Researcher: The site on this target, a DUF306 domain-containing protein, has a loop phenylalanine beside strands rich in glycine and serine. The binder is an 85-residue minibinder.

The target sequence: MQIALKLHLDNTIKINDMKMITMLGICVSTILLSCSANKKINVPAIPLYETKWALKKIHTDAGVENVQTKAFIRFVELNKSAGGNGSCNSFGSSITINNNEISFTGVFSTKMYCEEVQKTEDAYFKQLEKVTRFEIKGNTLSLYQGEKILLEFASE

The starting binder: GFLEYVRRFREKVERGEATPEELMEFMTKFNRRVYTAGKEELLRMLEGLQKIVEAAKEKGSPHLERLVQMQIGMNVMIEDAIKAQ

This is the structural model for those sequences.
Amino acid sequence: MQIALKLHLDNTIKINDMKMITMLGICVSTILLSCSANKKINVPAIPLYETKWALKKIHTDAGVENVQTKAFIRFVELNKSAGGNGSCNSFGSSITINNNEISFTGVFSTKMYCEEVQKTEDAYFKQLEKVTRFEIKGNTLSLYQGEKILLEFASE
Amino acid sequence: GFLEYVRRFREKVERGEATPEELMEFMTKFNRRVYTAGKEELLRMLEGLQKIVEAAKEKGSPHLERLVQMQIGMNVMIEDAIKAQ
């Protein structure tokens, strides 16, 4: 008699669990409609590494240059390095990173002479050697010497 | 063609015969080729550059550090060029 009652209760519990699953299924459908309305809220941060950072501004004592060239930098996490195009020449460098602190060691480039972009390239490489920290806000990477902004990039 | 030039430069490095002027010329020509080469040639260029770095290490070449820094830059440039195709 106790075994038969226990089996009957187990069957009753299973039937109730199926009804609860059906009720949860209806609620899930309603939640999915709400989730579609919220998709725009979750914008992922742009990572430093593996992003193509197009150079946009060079800040010097002479003022601010808005860059018209295809200069860019990409950071490579595997071997702690960075490289890209300086406007004409290719360049590479080792980097050291600790949180938002960064330094470039041994910035080296090919040495083609490119009359129209030479000043932009020279200024870019000179500023890279001075960098001590970075900040990413939205699509913008900013490189600083202490509190002094030196270079601004946009993600592509 | 260009890949034969890369191999010949490797052989100069292996023999300890590459001058600073020849290194600069090699790097400049290699960089220019990145802008015109197709995917298959770009991959072979990376392989050739890796072999040059290995040769410089084995020989104790004075060019080793510059070749490693060149390799960093060329890896980025070639990866970018391949993605653009």

Modeller: That phenylalanine is target F108. Binder helix 2 lies along its loop, out to target M112, while helix 4 crosses the strands. All the structures and binding effects here come from computation, not measurement.

Researcher: Compare each variant with the best design so far, the incumbent. Would the binder swap R66K be a gain or a loss for binding?

Modeller: Neither one, as predicted. Binder R66, on helix 4, rests against target F108, and lysine does the same with a similarly long, positive side chain. Contacts appear elsewhere, including a hydrogen bond from binder N31 to the backbone of target S90, but the starting design remains the incumbent.

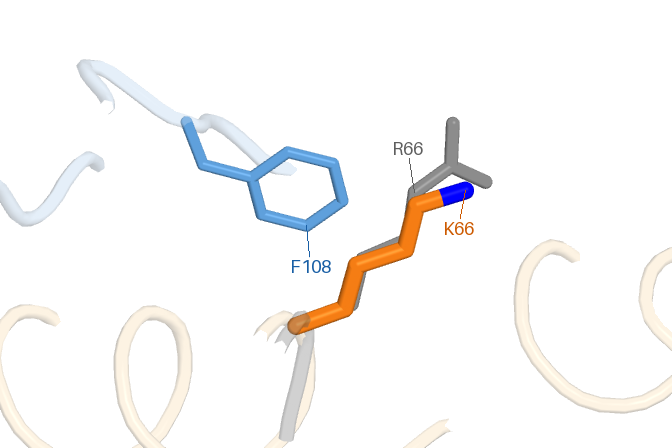
R66K beside target F108, with the old side chain gray, the new one orange and target residues blue. Each close-up shows one of several predicted models, with close polar atoms joined by dashes; the text goes by what most predictions agree on, which may be fewer bonds.

Researcher: Tell me whether R66A leaves binding better or worse than the incumbent's.

Modeller: Neither; predicted binding is about equal. Even alanine reaches target F108, which suggests that arginine's length and charge add little here. The swap is not kept.

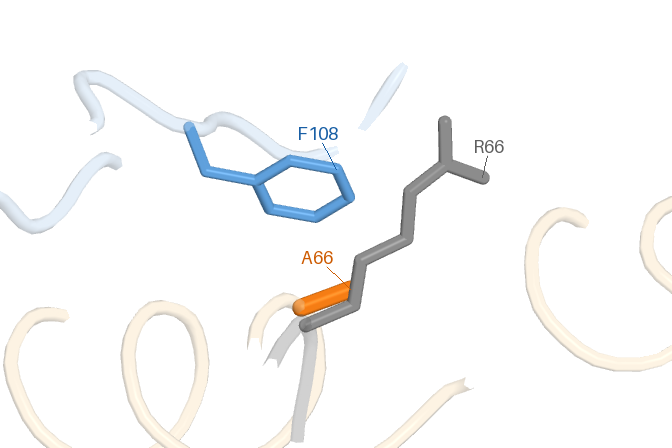
R66A beside target F108.

Researcher: Does the variant with R32L and V76M outperform the incumbent?

Modeller: No, it is predicted to underperform by a wide margin. In the incumbent, binder R32 on helix 2 lies against target M112, and binder V76 on helix 4 fits against target F72, R74 and G83. The variant has no reliable placement on the target, so there are no new contacts to read. This pair alone cannot tell us which swap does the damage.

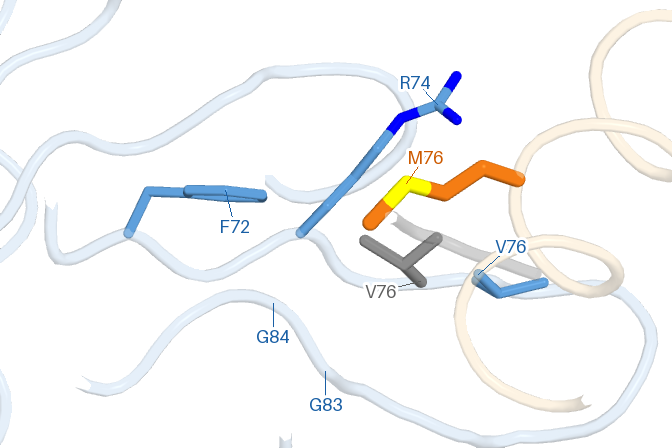
Binder V76M with target F72, R74, V76, G83 and G84.

Researcher: I'm thinking about M27R with Y35A. Worth it?

Modeller: Probably not; binding is predicted to fall steeply. Both sit on helix 2, where binder M27 covers target F108 and T110, and binder Y35 hydrogen-bonds to target N85 and the backbone of C88. One swap puts a charge into a largely nonpolar contact, and the other removes an aromatic ring. Either could explain why no convincing complex emerges.

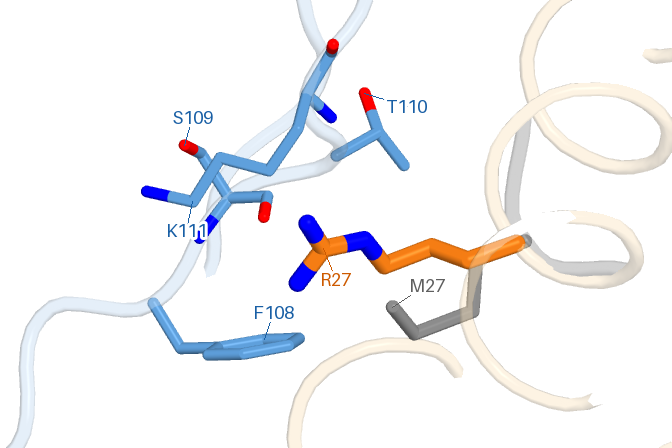
M27R overlaid on the earlier pose, with target F108, S109, T110 and K111.

Researcher: Would G73K be a gain or a loss?

Modeller: A large predicted loss. Binder G73, on helix 4, just grazes target F91 and G92, and with lysine there the binder's placement becomes uncertain. Having no side chain probably lets glycine bring the helix close to the strands, leaving no room for lysine.

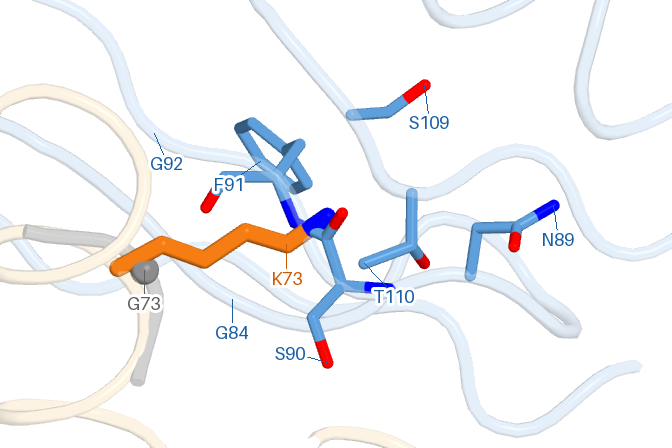
G73K overlaid on the earlier pose, with target residues including S90, F91 and G92.

Researcher: Tell me whether R32L alone leaves binding better or worse.

Modeller: Far worse, by prediction, with no dependable bound arrangement. Leucine is hydrophobic, but it is shorter than arginine, branched and uncharged, so reach toward target M112 or charge may matter. This swap is enough to account for the earlier loss alongside V76M, whose own effect stays unknown.

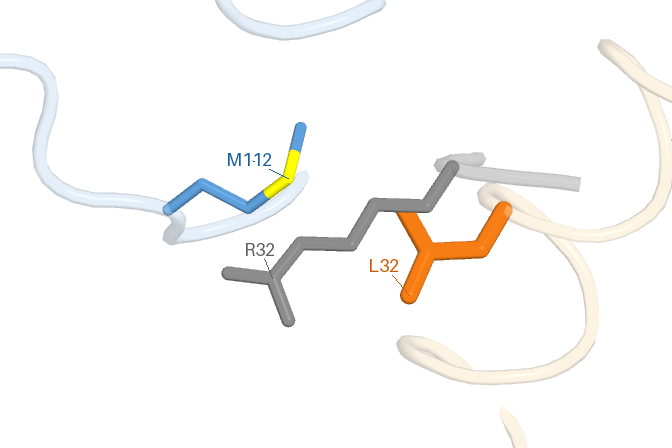
R32L beside target M112.

Researcher: Does the G48A variant outperform the incumbent?

Modeller: Yes, it is predicted to bind better, and it becomes the incumbent. Binder position 48 is on helix 3, where neither residue keeps any steady contact with the target. Alanine favors a helix more than glycine does, so it may steady the fold. Elsewhere, binder N31 gains a hydrogen bond to the backbone of target S90, binder V76 meets target G84, and binder M77 trades target F72 for S90. The same gains accompany R66K without benefit, so they hardly explain the result.

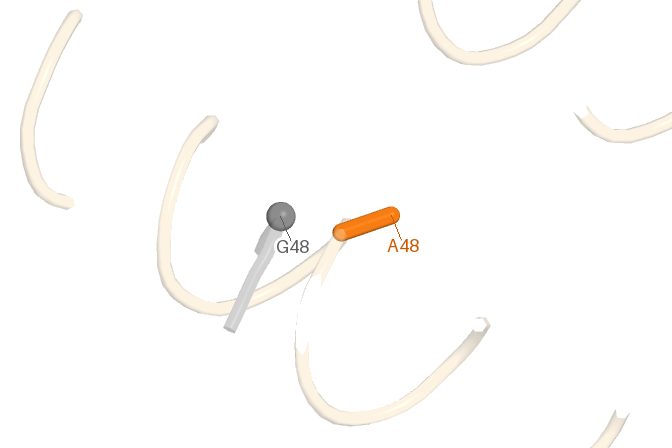
G48A, with no target residue near enough to be drawn.

Researcher: What about N31K on top of that? Worth it?

Modeller: Probably not; a sharp drop in binding is expected. In the incumbent, binder N31 on helix 2 hydrogen-bonds to target S90 and T110 and to the backbone at C88 and S90, while nestling against T110 and M112. The lysine variant cannot be placed with confidence. A compact amide both donates and accepts hydrogen bonds, and a longer side chain that only donates probably cannot serve that network.

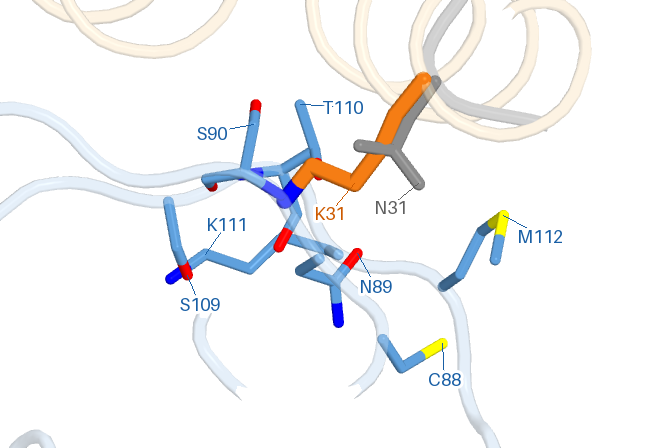
N31K overlaid on the earlier pose, with target residues including C88, S90, T110 and M112.

Researcher: Would Y35L be a gain or a loss?

Modeller: A loss, and a large one in the prediction. Leucine gives up the tyrosine's hydrogen bonds to target N85 and the C88 backbone, and only brushes target M112. Its neighbors suffer too: binder T28 leaves target M112, and binder N31 loses its bonds to the target backbone, although binder M77 regains target F72. Leucine seems unable to keep this part of helix 2 seated.

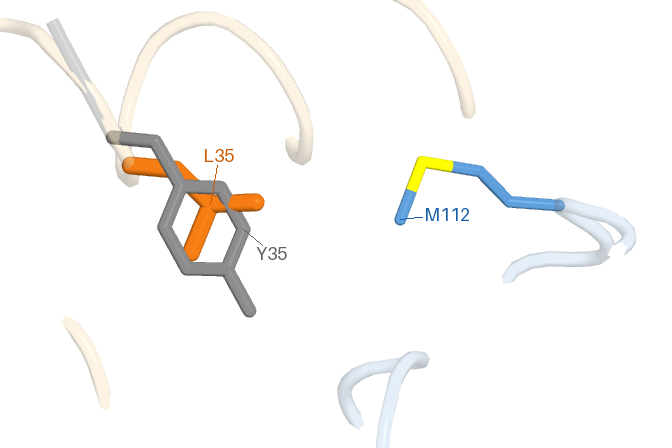
Y35L beside target M112, with the old binder overlaid on the new pose.

Researcher: Tell me whether L64Y with M70F leaves binding better or worse.

Modeller: Better, as modelled, and both helix 4 swaps join G48A in the incumbent. Binder position 64 has no lasting target contact before or after. Binder M70 only skims target F108, whereas F70 presses against F108 and T110. The binder shifts, bringing its M77 back to target F72, while its N31 and Y35 lose hydrogen bonds to the target backbone. Aromatic packing is a plausible reason for the gain, but neither swap appears alone, so the credit belongs to the pair.

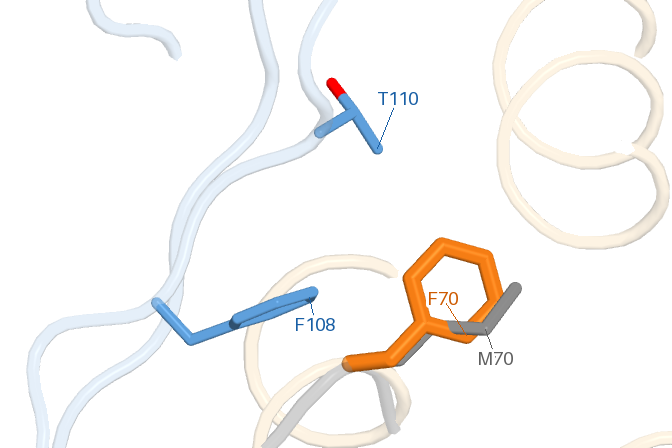
M70F with target F108 and T110, with the old binder overlaid on the new pose.

Researcher: Does the M74E variant outperform that incumbent?

Modeller: Yes, by a large predicted margin, so M74E is carried forward. Binder M74, on helix 4, is by now hardly in contact with target S90, while glutamate hydrogen-bonds to it. The binder shifts again: its T28 meets target K111 and bonds to that backbone, and its N31 recovers the bond to the target S90 backbone. Some helix 4 packing on target G83, G84 and G92 is lost. A carboxylate suits a serine hydroxyl, and the reseating of helix 2 may contribute as well.

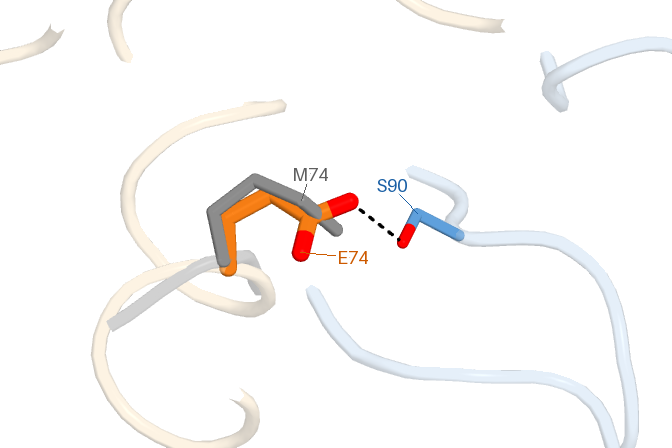
M74E beside target S90, with the old binder overlaid on the new pose.

Researcher: I'm considering R32W together with M77K. Worth it?

Modeller: Probably not; predicted binding falls a long way, and no trustworthy pose remains. In the incumbent, binder R32 lies on target M112, and binder M77 on helix 4 touches target F72 and N85. A bulky tryptophan may fit poorly, or lysine may be repelled by nearby target K70. Their effects cannot be separated here.

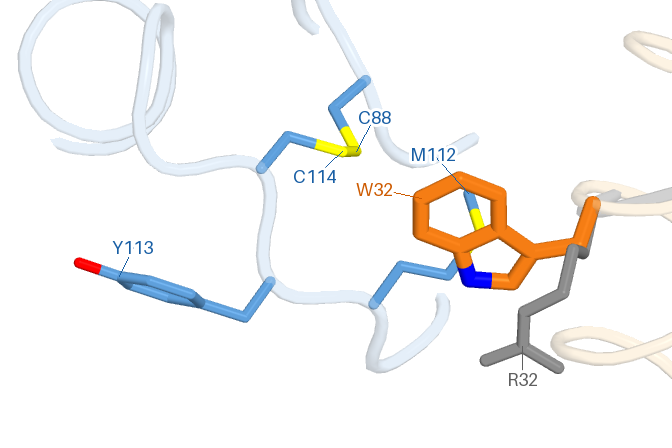
R32W overlaid on the earlier pose, with target C88, M112, Y113 and C114.

Researcher: Would V68Y be a gain or a loss?

Modeller: A predicted loss. Binder V68, on helix 4, sits against target N79, while tyrosine makes only glancing contact despite its size. The ring may be too large to settle where valine does, and valine stays.

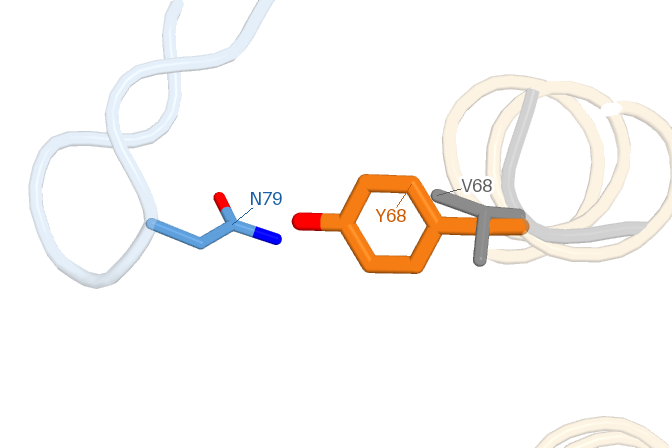
V68Y beside target N79, with the old binder overlaid on the new pose.

Researcher: Tell me whether D80Q leaves binding better or worse.

Modeller: Neither; computed binding looks about equal. Binder D80, near the end of helix 4, forms a salt bridge with target K52, and glutamine replaces it with a hydrogen bond. A neutral polar partner apparently serves that lysine about as well. The incumbent keeps D80.

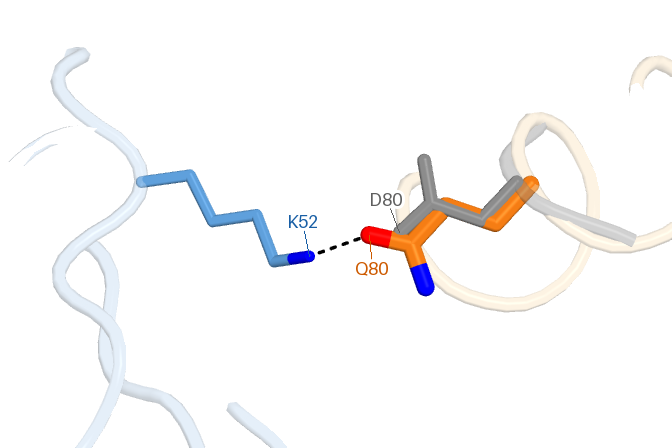
D80Q beside target K52.

Researcher: Does the Q69I variant outperform the incumbent?

Modeller: No, they are predicted to perform alike, so Q69 stays. This helix 4 glutamine hydrogen-bonds to target S81, S94 and the S93 backbone. Isoleucine drops those bonds but preserves the packing against target S81, G92, S93 and F108. Meanwhile, binder N31 gains packing on target S90, and binder F70 loses target T110. Filling the space may matter more than the bonds, which must compete with water.

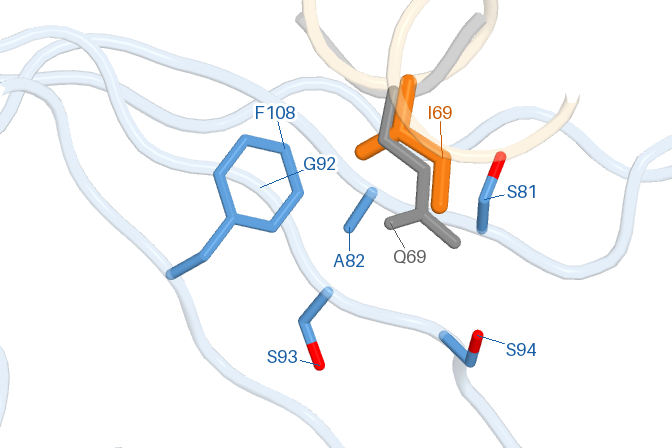
Q69I with target residues including S81, G92, S93, S94 and F108.

Researcher: How about M77D? Worth it?

Modeller: Not for binding; no real change is expected. Aspartate retains methionine's contacts with target F72 and N85, and adds a hydrogen bond to N85 and a salt bridge to target K70. The cost of stripping water from a carboxylate may cancel those additions. The incumbent keeps M77.

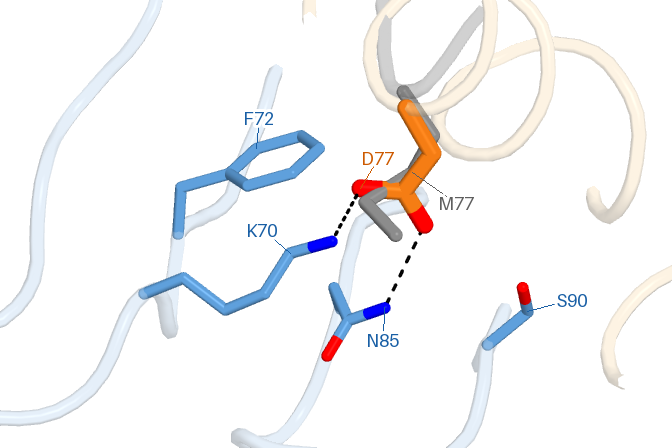
M77D with target K70, F72, N85 and S90.

Researcher: Would Y35F be a gain or a loss?

Modeller: Neither one, in the prediction, and tyrosine stays. Phenylalanine lacks the hydroxyl that bonds to target N85 and the C88 backbone, and it only lightly touches those residues and target M112. Set beside the large loss with leucine, this suggests that the aromatic ring matters more than the hydroxyl, though Y35L comes from an earlier incumbent.

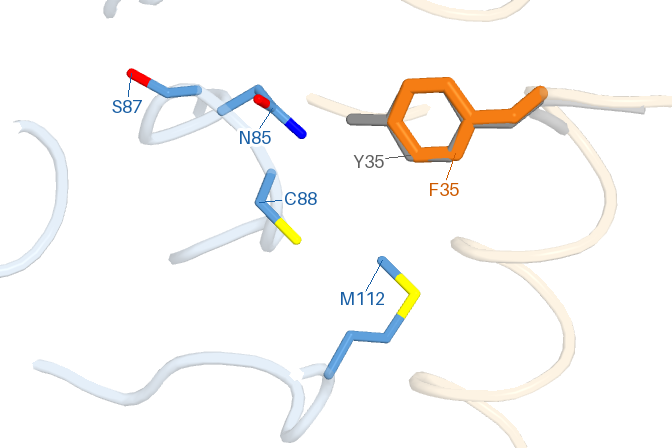
Y35F with target N85, S87, C88 and M112.

Researcher: Tell me whether E65K with R66Q leaves binding better or worse.

Modeller: Neither; modelled binding is about level, and the pair is not kept. Binder position 65, on helix 4, hydrogen-bonds to target S94 with either charge. Binder Q66 loses arginine's bond to the backbone of target G106 but still leans on F108, in keeping with the tolerance for lysine and alanine there.

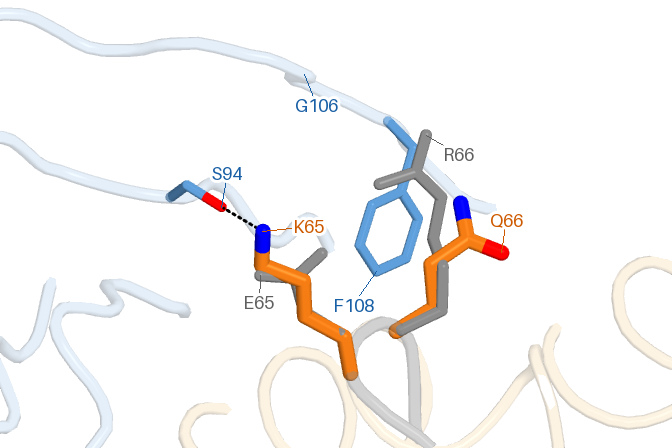
E65K and R66Q with target S94, G106 and F108.

Researcher: Which design comes out best overall?

Modeller: The one carrying G48A, L64Y, M70F and M74E. It is predicted to bind far better than the start, and its interface is modelled with confidence.

Its sequence: GFLEYVRRFREKVERGEATPEELMEFMTKFNRRVYTAGKEELLRMLEALQKIVEAAKEKGSPHYERLVQFQIGENVMIEDAIKAQ

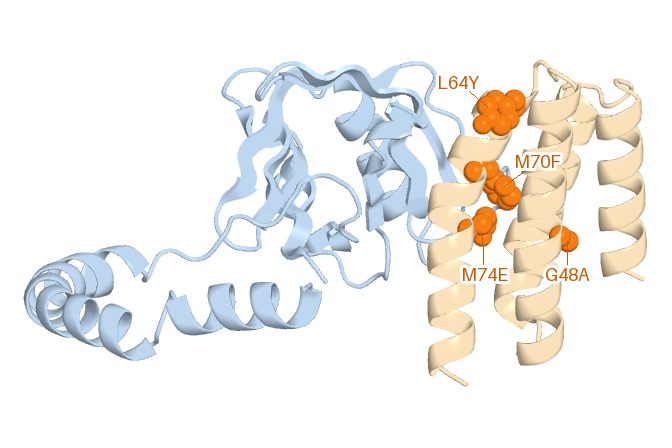
The whole final complex, with the target pale blue, the binder pale orange and side chains that differ from the start as orange spheres.

Researcher: So what does this target want from a binder?

Modeller: The predictions favor polar partners around target S90 and T110, especially the binder's asparagine at 31 and glutamate at 74. On helix 2, they also favor arginine at 32 against target M112 and an aromatic ring at 35. On helix 4, they favor glycine at 73 over the strands and compact valine at 68. Phenylalanine at binder 70, which ends up against target S90 and T110, is supported only together with tyrosine at 64. Away from the interface, alanine is preferred to glycine at 48.

Binder position 66 is permissive, and isoleucine at 69, aspartate at 77 and glutamine at 80 are tolerated, so a hydrogen bond gained or lost need not change predicted binding. The swaps to avoid are lysine at 31 or 73, leucine at 32 or 35, and tyrosine at 68. The pairs M27R with Y35A and R32W with M77K are also strongly disfavored, although the blame within each is unresolved.